# Design review of an antibody Fv against At4g08455

The target was the BTB/POZ domain-containing protein At4g08455 from Arabidopsis thaliana.

Target sequence: MRCISCREEYLPRNAGTCKECYVEAGETEEELKREIDDLKAKVAFLRLSSSLDHGTSSTSRSFTDVVLIASEDNAGSPPIPAHKSVLVSRSPVFKAMLENEMEESLSGTIKISDVSYDALRTFVYYLYTAEACLDEQMACDLLVMSEKYQVKHLKSYCERFLVTKLSPDNSLMTYAFAHQHNAKHVLDAALSQIVENMDKLTKREEYMELVEKDPRLIVEIYEAYLSKQVNTAAGGTSTSKTS

Starting Fv (heavy-chain residues are marked H:, light-chain residues L: and target residues have no prefix, with each chain numbered sequentially): VH: EVQLVESGAEVKKPGSSVKVSCKASNGKFASYSISWVRQAPGQGLEWMGRIIPIFGTAGYAQKFQGRVTITADESTSTAYMELSSLRSEDTAVYYCARSPIYYWKHGFDYWGQGTTVTVSS VL: QSALTQPASVSGSLGQSVTISCTGTSSDVGGHNYVSWYQQHPGKAPNLMIYDVSKRSGVSNRFSGSKSGNTASLTISGLQAEDEADYYCSSYTDSSKWVFGGGTKLTVL

A model of the two together, with the target as the first chain:
Amino acid sequence: MRCISCREEYLPRNAGTCKECYVEAGETEEELKREIDDLKAKVAFLRLSSSLDHGTSSTSRSFTDVVLIASEDNAGSPPIPAHKSVLVSRSPVFKAMLENEMEESLSGTIKISDVSYDALRTFVYYLYTAEACLDEQMACDLLVMSEKYQVKHLKSYCERFLVTKLSPDNSLMTYAFAHQHNAKHVLDAALSQIVENMDKLTKREEYMELVEKDPRLIVEIYEAYLSKQVNTAAGGTSTSKTS
Amino acid sequence: EVQLVESGAEVKKPGSSVKVSCKASNGKFASYSISWVRQAPGQGLEWMGRIIPIFGTAGYAQKFQGRVTITADESTSTAYMELSSLRSEDTAVYYCARSPIYYWKHGFDYWGQGTTVTVSS
Amino acid sequence: QSALTQPASVSGSLGQSVTISCTGTSSDVGGHNYVSWYQQHPGKAPNLMIYDVSKRSGVSNRFSGSKSGNTASLTISGLQAEDEADYYCSSYTDSSKWVFGGGTKLTVL
């Protein structure tokens, strides 16, 4: 009898897995669990205070030296106090902005007019805590911000969330969105959804609108479709025998 | 907090055109579509058309085909609806409304405050 | 000339339940179409209450949606005075167009 894990011959006491491989897998699992716990403890130690909530007032971030403003000066959102050291450590873009004696470095004010207050607040919270409460819209907004400010960790976080929310109904627009924002993981997942549902999606008005936007995206879809057809030709897919 | 802010009320003569704007506060259009819906006095809601800014393309209700043009400017996060050859029947409140791309077939989650357009001879 | 048929009005007493119907066809309600419901108070923009059979976040549990065949229904339980408003259904059709029902005026007695 051969072990399914190591392929070594063994006595038929353990079906499919020899005793040595079974014990090794268990020891590896326990070692990985201990490593995860250690990493969680390190993260808890390193995580900065998240008291950006309004319940602890504007002074919850003592020694702040910069403010971020989500909109123009009129009727707008409250300023978000922050630390330059945190912004610089998390974003190469903030590092360049704040170290080069630009207006923002001198004034202590960073105006960001292309995002909502809620998105900016969530973005800053993420820079401190590596946590964000996402829904689909927030994930899109933060993905755009993460690309602009080069916060790769947040971009990956948003992409993983958005991949779980893909469906055939949203795949065409999500494909275009991911392409525009260089979101490779979302792009690949949306493309897979499109290819799997191509017979329905090519009949939708939105498909023709994608053709009008950029025919090169259509070439990519068809190339992926053709690649799938070659890989599944022996398996019998949409043309499989019925009897 | 995302809000859709429309341009102010308009009084127009028959035969003229109106262009209503809809600005998304602090947001980008890339993650949703914008529709225009009107409501004549004492009447129901009537969908006019929509734009999908990520495609840059618009689609219109058959009733308005040829009279309405819907555009978007992503740099300012503003959508526009222009209705030409105005008649008294076009007197209505014009709303913009959005649908996020992940739920874009499920409905309009945010609406502008409405723009009153009055067409009087 | 709405594409979806709603009753012109419905009424109910405080604390009772009321159901508003929205009837269409297999190409706008009965298929894989999503039906949404909006509440509109006088002088205000419509407010999304239900998408498909799920309520929008922040909407009271007194509002629920359902769909059977070519008919969608909005049910409002435990009627309160502030529920008095106009209610519209809407769907995205198989022809890639949005349509609305004609609206239903809810009167709370």
């Amino acid at each position: 009898m051969r072990c399914i894990s190591c392929r070594e011959e063994y006595l038929p006491r353990n079906a499919g897995t020899c005793k040595e491989c079974y014990v090794e897998a268990g020891e590896t699992e326990e070692e990985l669990k201990r490593e995860i716990d250690d990493l969680k403890a390190k993260v808890a130690f390193l995580r900065l205070s998240s008291s950006l909530d309004h319940g602890t007032s504007s002074t919850s971030r003592s020694f702040t030296d910069v403010v971020l403003i989500a909109s123009e000066d009129n009727a707008g959102s409250p300023p978000i106090p922050a630390h330059k050291s945190v912004l610089v450590s998390r974003s190469p873009v903030f590092k360049a902005m704040l170290e080069n004696e630009m207006e923002e470095s001198l004034s202590g004010t960073i105006k960001i007019s292309d995002v909502s207050y809620d998105a900016l607040r969530t973005f800053v919270y993420y820079l401190y805590t590596a946590e964000a409460c996402l829904d689909e819209q927030m994930a899109c907004d933060l993905l755009v911000m993460s690309e602009k400010y080069q916060v790769k960790h947040l971009k990956s976080y948003c992409e993983r969330f958005l991949v779980t929310k893909l469906s055939p109904d949203n795949s065409l627009m999500t494909y275009a969105f991911a392409h525009q924002h260089n979101a490779k993981h979302v792009l690949d997942a949306a493309l897979s959804q499109i290819v799997e549902n191509m017979d329905k999606l090519t009949k939708r008005e939105e498909y023709m609108e994608l053709v009008e936007k950029d025919p090169r995206l259509i070439v990519e879809i068809y190339e992926a479709y053709l690649s799938k057809q070659v890989n599944t030709a022996a398996g019998g897919t949409s043309t499989s025998k019925t009897s | 907090e995302v809000q859709l802010v429309e341009s102010g009320a308009e009084v127009k003569k028959p035969g003229s055109s109106v262009k209503v704007s809809c600005k998304a506060s602090n947001g980008k259009f890339a993650s949703y579509s914008i529709s225009w819906v009107r409501q004549a006095p004492g009447q129901g809601l009537e969908w006019m058309g929509r734009i999908i800014p990520i495609f840059g393309t618009a689609g219109y209700a058959q009733k308005f085909q040829g009279r309405v043009t819907i555009t978007a400017d992503e740099s300012t996060s503003t959508a526009y609806m222009e209705l030409s050859s105005l008649r008294s029947e076009d007197t209505a409140v014009y709303y913009c409304a959005r649908s996020p791309i992940y739920y874009w077939k499920h409905g309009f989650d945010y609406w502008g405050q409405g723009t009153t357009v009055t067409v009087s001879s | 000339q709405s594409a979806l048929t709603q009753p012109a009005s419905v009424s109910g007493s405080l604390g009772q339940s009321v159901t508003i119907s929205c009837t269409g066809t297999s190409s706008d309600v009965g298929g894989h179409n999503y039906v949404s419901w909006y509440q509109q108070h006088p002088g205000k923009a419509p407010n999304l209450m239900i998408y498909d059979v799920s309520k929008r976040s922040g909407v009271s549990n007194r509002f629920s949606g359902s769909k059977s065949g070519n008919t969608a229904s909005l049910t409002i339980s435990g009627l309160q005075a502030e529920d008095e408003a106009d209610y519209y259904c809407s769907s995205y059709t198989d022809s890639s167009k949005w349509v609305f029902g004609g609206g239903t005026k809810l009167t709370v007695l």

All structures and outcomes described here were predicted by computation, and none was measured in an experiment.

1. H:Asn26Ser ranked far lower than the starting design, which remained the parent sequence. In CDR-H1, H:Asn26 had rested against target Ser116 and shared a backbone-to-backbone hydrogen bond with it. The serine mutant could not be placed on the target with confidence, so there were no new contacts to compare. A shorter side chain may have supported the loop less well, but serine can make the same backbone bond, and the old contacts did not explain so large a drop.

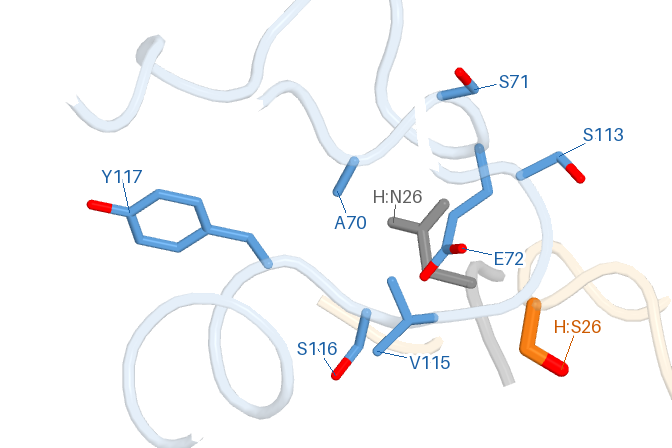
H:Asn26Ser is shown with the old side chain in gray, the new one in orange and target residues in blue, including Ser71, Val115, Ser116 and Tyr117. These views use one predicted model apiece and draw its polar contacts as dashes; some don't hold up in repeat predictions, and the text doesn't count them.

2. H:Asn26Tyr ranked about level with the parent sequence and was not kept. Tyrosine lost the backbone bond to Ser116 but still lay against that residue, and it reached Asp73 to pack and hydrogen-bond there. Elsewhere, H:Tyr102 lost contact with Leu166, and L:Tyr92 lost its hydrogen bond to Glu206. The gains and losses may have cancelled. Position 26 evidently had room for a large side chain, and its backbone bond appeared replaceable.

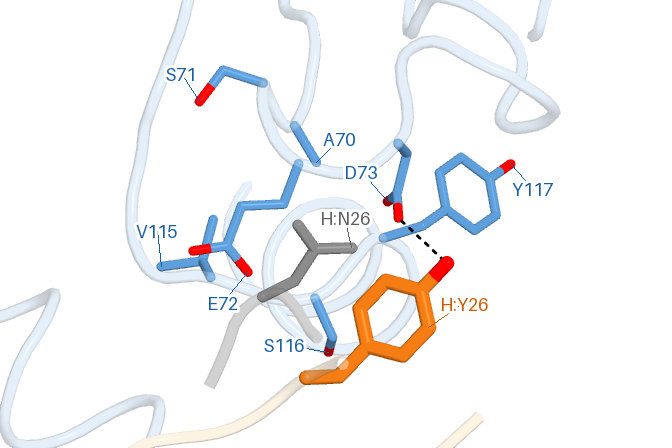
H:Asn26Tyr is shown with target residues including Ser71, Asp73 and Ser116.

3. For H:Lys28Asn the predicted effect was positive, and this mutant became the parent sequence. The CDR-H1 lysine had leaned on Asp114 without forming a salt bridge. Asparagine engaged a different patch, hydrogen-bonding to Asp141 and the backbone of Cys140 in a target helix. Its short amide can both donate and accept hydrogen bonds, which probably suited this spot better than a long, flexible cation did. The improvement came despite the loss of the salt bridge between L:Lys97 and Glu205.

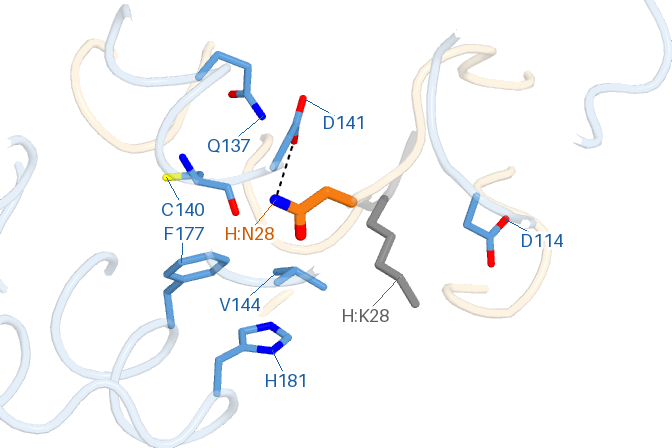
H:Lys28Asn is shown among target residues including Asp114, Cys140, Asp141 and Val144.

4. L:Tyr34Leu left the ranking essentially unchanged, and the parent sequence stood. The CDR-L1 tyrosine had hydrogen-bonded to Asp169 in a target loop, whereas leucine, shorter and without a hydroxyl, made no lasting contact. H:Tyr102 also lost its bond to the Leu162 backbone, while new packing appeared between H:Asn28 and Val144, H:Ser31 and Cys140, and H:Arg98 and Gln137. Either the bond to Asp169 contributed little or the heavy chain made up for it.

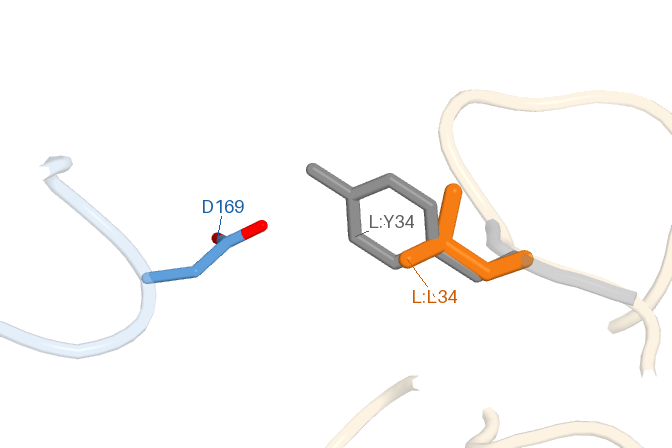
L:Tyr34Leu is shown with target Asp169.

5. The double mutant H:Ile52Phe/L:Ser95His ranked far worse and was dropped. In the parent sequence, H:Ile52 of CDR-H2 sat against Met173, and L:Ser95 of CDR-L3 only grazed Glu205. The mutant gave no reliable model of the complex. Both mutations added bulk, and a rigid phenyl ring may have crowded Met173, which was already surrounded by heavy-chain side chains. Neither mutation was tested alone, however, so the loss could not be assigned to either.

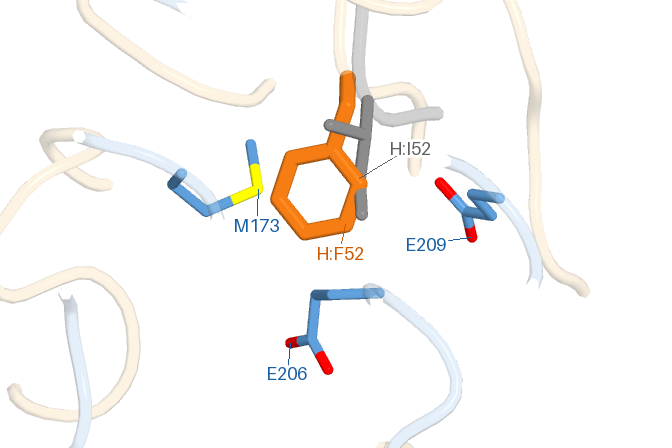
H:Ile52Phe is shown with target Met173, Glu206 and Glu209.

6. H:Ala30Asn/H:Tyr102Ile had a strongly negative predicted effect and was not carried forward. H:Tyr102 in CDR-H3 had nestled among Glu136, Cys140, Leu162, Lys165, Leu166, Asn170 and Thr174, bonding to the Leu162 backbone through its hydroxyl and to Asn170 through its own backbone. Isoleucine touched Cys140, Asn170, Thr174 and Phe177 and made neither bond. In CDR-H1, H:Ala30 had brushed Phe177 and Gln180, while asparagine found no stable partner.

The Fv also shifted on the target. H:Ile54 left Ala176 and Phe177, and H:Tyr32 replaced H:Ser31 as the hydrogen-bond partner of Gln137. Removing the aromatic ring was a plausible cause, though the mutation at position 30 may have shared in it.

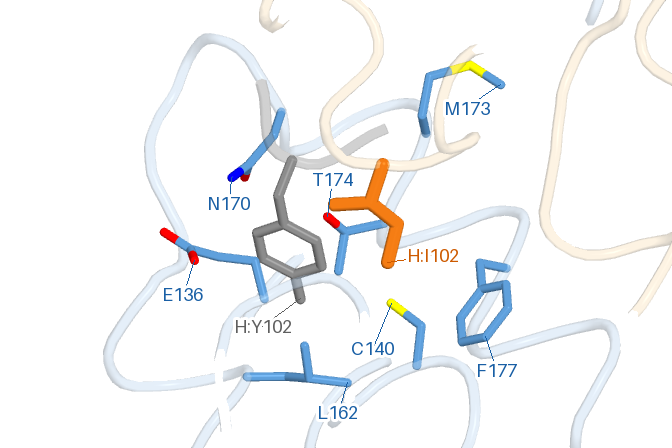
H:Tyr102Ile is shown with target residues including Cys140, Leu162, Asn170, Thr174 and Phe177.

7. With L:Asp94Tyr the design ranked far lower, so the parent sequence was retained. This CDR-L3 aspartate had made only marginal contact with Arg204, and the placement of the mutant was too uncertain to interpret. The negative charge may have been useful near that arginine, or the aspartate may have helped to shape its own loop. So faint a contact did not by itself account for the size of the loss.

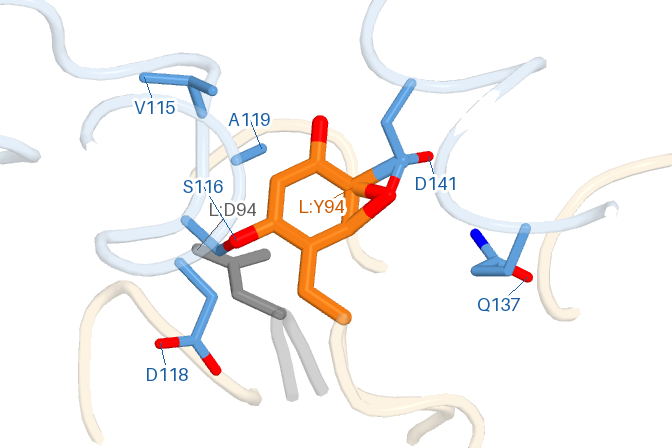
L:Asp94Tyr is shown with the old binder laid onto the new pose, beside target residues including Ser116, Asp118, Gln137 and Asp141.

8. H:Asn28Thr ranked slightly worse, and asparagine stayed. Threonine packed against Asp141 and hydrogen-bonded to it through both side chain and backbone, but lacked asparagine's bond to the Cys140 backbone. H:Ile54 also lost its backbone bond to Lys213, although H:Ser31, H:Arg98 and L:Tyr92 gained some packing. Taken with mutant 3, this suggested that a compact polar residue suited position 28, with the longer reach of the amide giving asparagine a small edge.

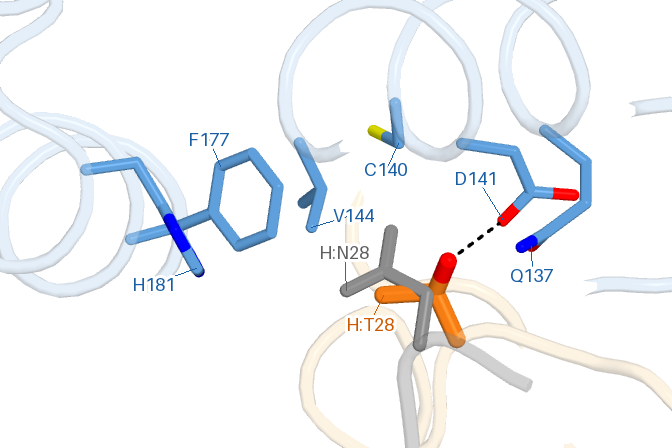
H:Asn28Thr is shown with target residues including Gln137, Cys140, Asp141 and Val144.

9. H:Ala30Ser/H:Gly59Arg ranked higher, and both mutations entered the parent sequence. Where alanine had only skimmed the surface, H:Ser30 settled against Phe177 and hydrogen-bonded to His181. In CDR-H2, glycine had offered no steady contact, whereas H:Arg59 lay along Glu205 and Glu209 and formed salt bridges with Glu205 and Glu212. H:Ser31 also came to rest on Cys140.

These glutamates lined one face of a target helix, a natural match for a long, positively charged side chain. The serine added a polar contact with very little extra bulk. Either or both could have produced the gain, and no mutant separated them.

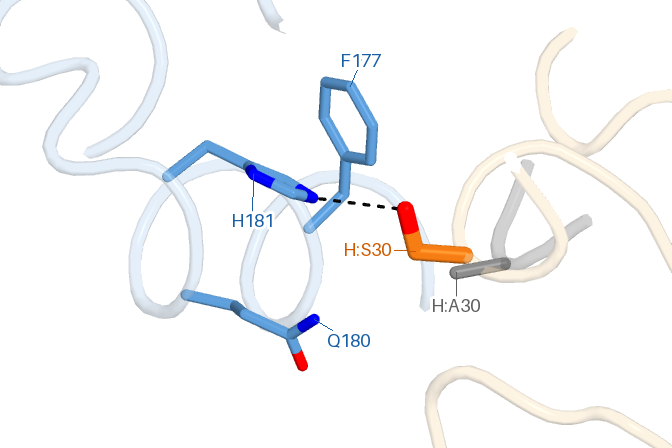
H:Ala30Ser is shown with target Phe177, Gln180 and His181.

10. The predicted effect of H:Tyr102Ser was negative, and tyrosine was kept. Serine preserved the backbone bond to Asn170 and the contact with Lys165, but gave up the rest of the ring's packing and the bond to Leu162. CDR-H1 changed too: H:Asn26 moved its hydrogen bond from Asp141 to Gln137, H:Asn28 lost its bond to Asp141, and H:Ser30 left Phe177. This single mutation supported what mutant 6 had only suggested, that the site favored a ring able to fill it and carry a hydroxyl to the target backbone.

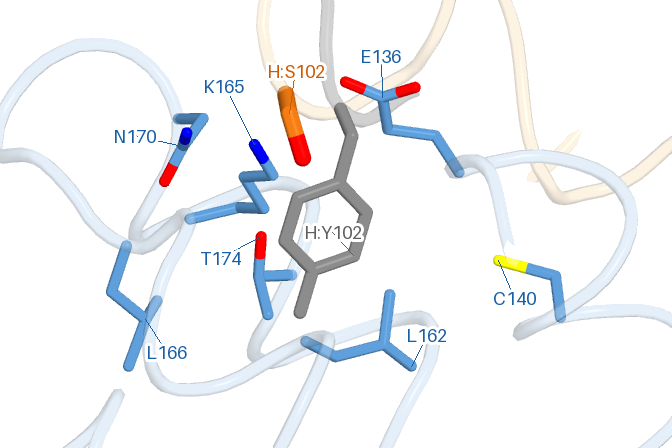
H:Tyr102Ser is shown with target Glu136, Cys140, Leu162, Lys165, Leu166, Asn170 and Thr174.

11. H:Trp104Met ranked a little lower and was set aside. The CDR-H3 tryptophan had lain against Met173 and Glu206 while hydrogen-bonding to the Asp169 backbone. Methionine, which has no equivalent of the indole NH, kept only the Met173 contact, and L:Tyr34 lost its bond to Asp169 as well. The surviving hydrophobic contact may have limited the damage, along with new packing by H:Glu1 on Tyr117, H:Ser30 on His181 and H:Pro100 on Gln137.

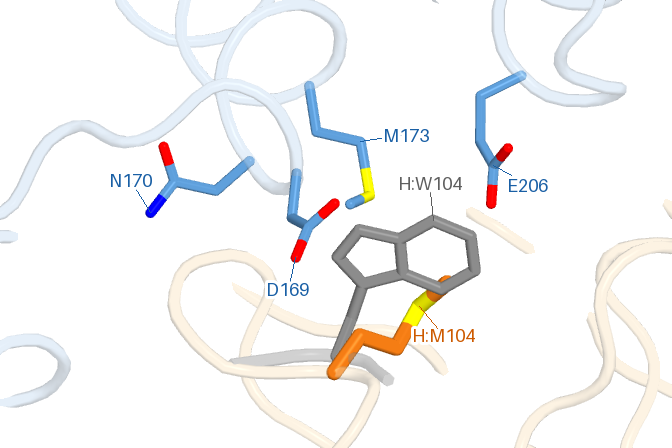
H:Trp104Met is shown with target Asp169, Asn170, Met173 and Glu206.

12. H:Ser33Asn ranked slightly better and was carried into the parent sequence. The CDR-H1 serine had no consistent contact with the target, and asparagine just reached Met173. The larger side chain may have filled a little space at the edge of the hydrophobic patch or steadied the neighboring loops, but the contact was too light to give a firm explanation.

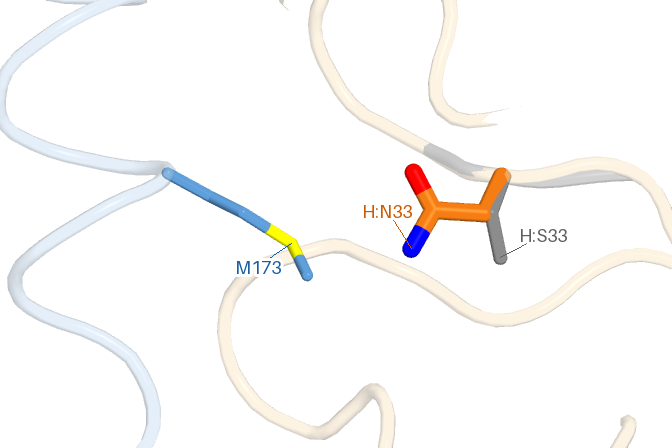
H:Ser33Asn is shown with target Met173.

13. H:Thr57Lys ranked worse than the parent sequence and was not adopted. The CDR-H2 threonine had hydrogen-bonded to Glu209 and packed against both Glu209 and Glu212. Lysine kept the packing but exchanged the hydrogen bond for a salt bridge to Glu212, while H:Arg59 lost its own bridge to that residue. Target Lys213 also lost its contacts with H:Phe55 and the H:Ile54 backbone, and extra packing by H:Asn33, H:Arg98 and L:Tyr92 did not compensate. The added cation seemed to compete with the arginine and unsettle the loop, even on this acidic surface.

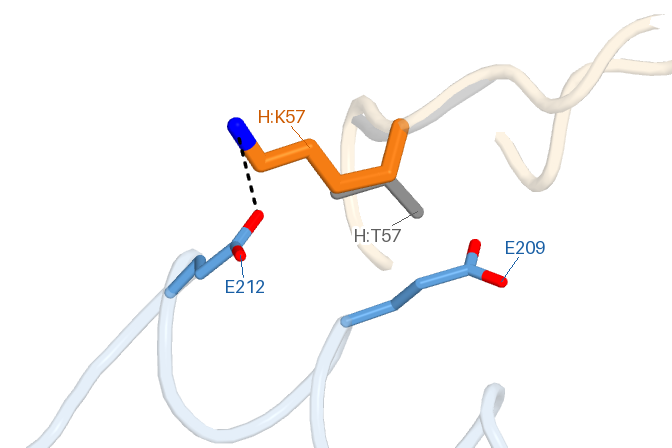
H:Thr57Lys is shown with target Glu209 and Glu212.

14. For H:Arg98Ser the predicted effect was about neutral, and the parent sequence was unchanged. The arginine, at the base of CDR-H3, had made glancing contact with Gln137, and serine made none that persisted. H:Tyr32 gained packing against Gln137, H:Asn26 against Ser116 and H:Asn28 against Asp141. Both asparagines lost their hydrogen bonds to Asp141, and H:Ser30 came away from Phe177. The arginine therefore appeared dispensable, and CDR-H1 seemed able to trade contacts at little cost.

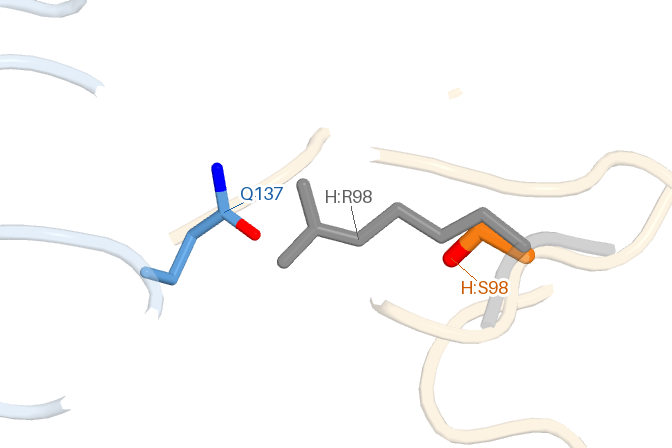
H:Arg98Ser is shown with target Gln137.

The best design overall was mutant 12, which carried H:Lys28Asn/H:Ala30Ser/H:Ser33Asn/H:Gly59Arg and an unchanged light chain. It ranked far higher than the starting design, and its interface was predicted with confidence.

Final sequence: VH: EVQLVESGAEVKKPGSSVKVSCKASNGNFSSYNISWVRQAPGQGLEWMGRIIPIFGTARYAQKFQGRVTITADESTSTAYMELSSLRSEDTAVYYCARSPIYYWKHGFDYWGQGTTVTVSS VL: QSALTQPASVSGSLGQSVTISCTGTSSDVGGHNYVSWYQQHPGKAPNLMIYDVSKRSGVSNRFSGSKSGNTASLTISGLQAEDEADYYCSSYTDSSKWVFGGGTKLTVL

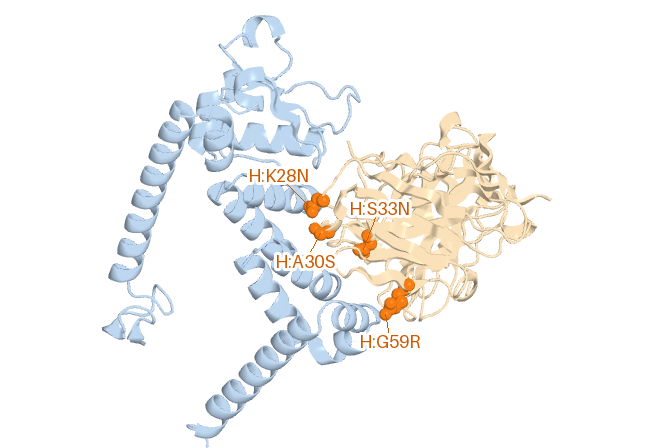
The whole final complex is shown with the target in pale blue, the binder in pale orange and the side chains that differ from the start as orange spheres.

The predictions favored a binder with an aromatic and hydrophobic center supplied by the heavy chain. H:Tyr102 filled the site around Leu162, Lys165 and Asn170, and tryptophan at H:104 was modestly preferred to methionine. H:Ile52, H:Ile54, H:Phe55 and H:Ile101 covered the helical surface around Met173, Ala176 and Phe177, although none was mutated alone.

Around that center, the predictions favored compact polar side chains in CDR-H1: asparagine at H:28 facing Cys140 and Asp141 and, by a small margin, asparagine at H:33. Serine at H:30, beside His181, and arginine at H:59 were favored as a pair. The acidic helix from Glu205 to Glu212 was met by H:Arg50 and H:Arg59, with a neutral hydrogen-bonding threonine at H:57.

The predictions argued against lysine at H:28 or H:57, serine at H:26 or H:102, tyrosine at L:94, and the pairs H:Ile52Phe/L:Ser95His and H:Ala30Asn/H:Tyr102Ile. They tolerated tyrosine at H:26, leucine at L:34 and serine at H:98, but L:Asp94 showed that a residue with little target contact was not necessarily free to change.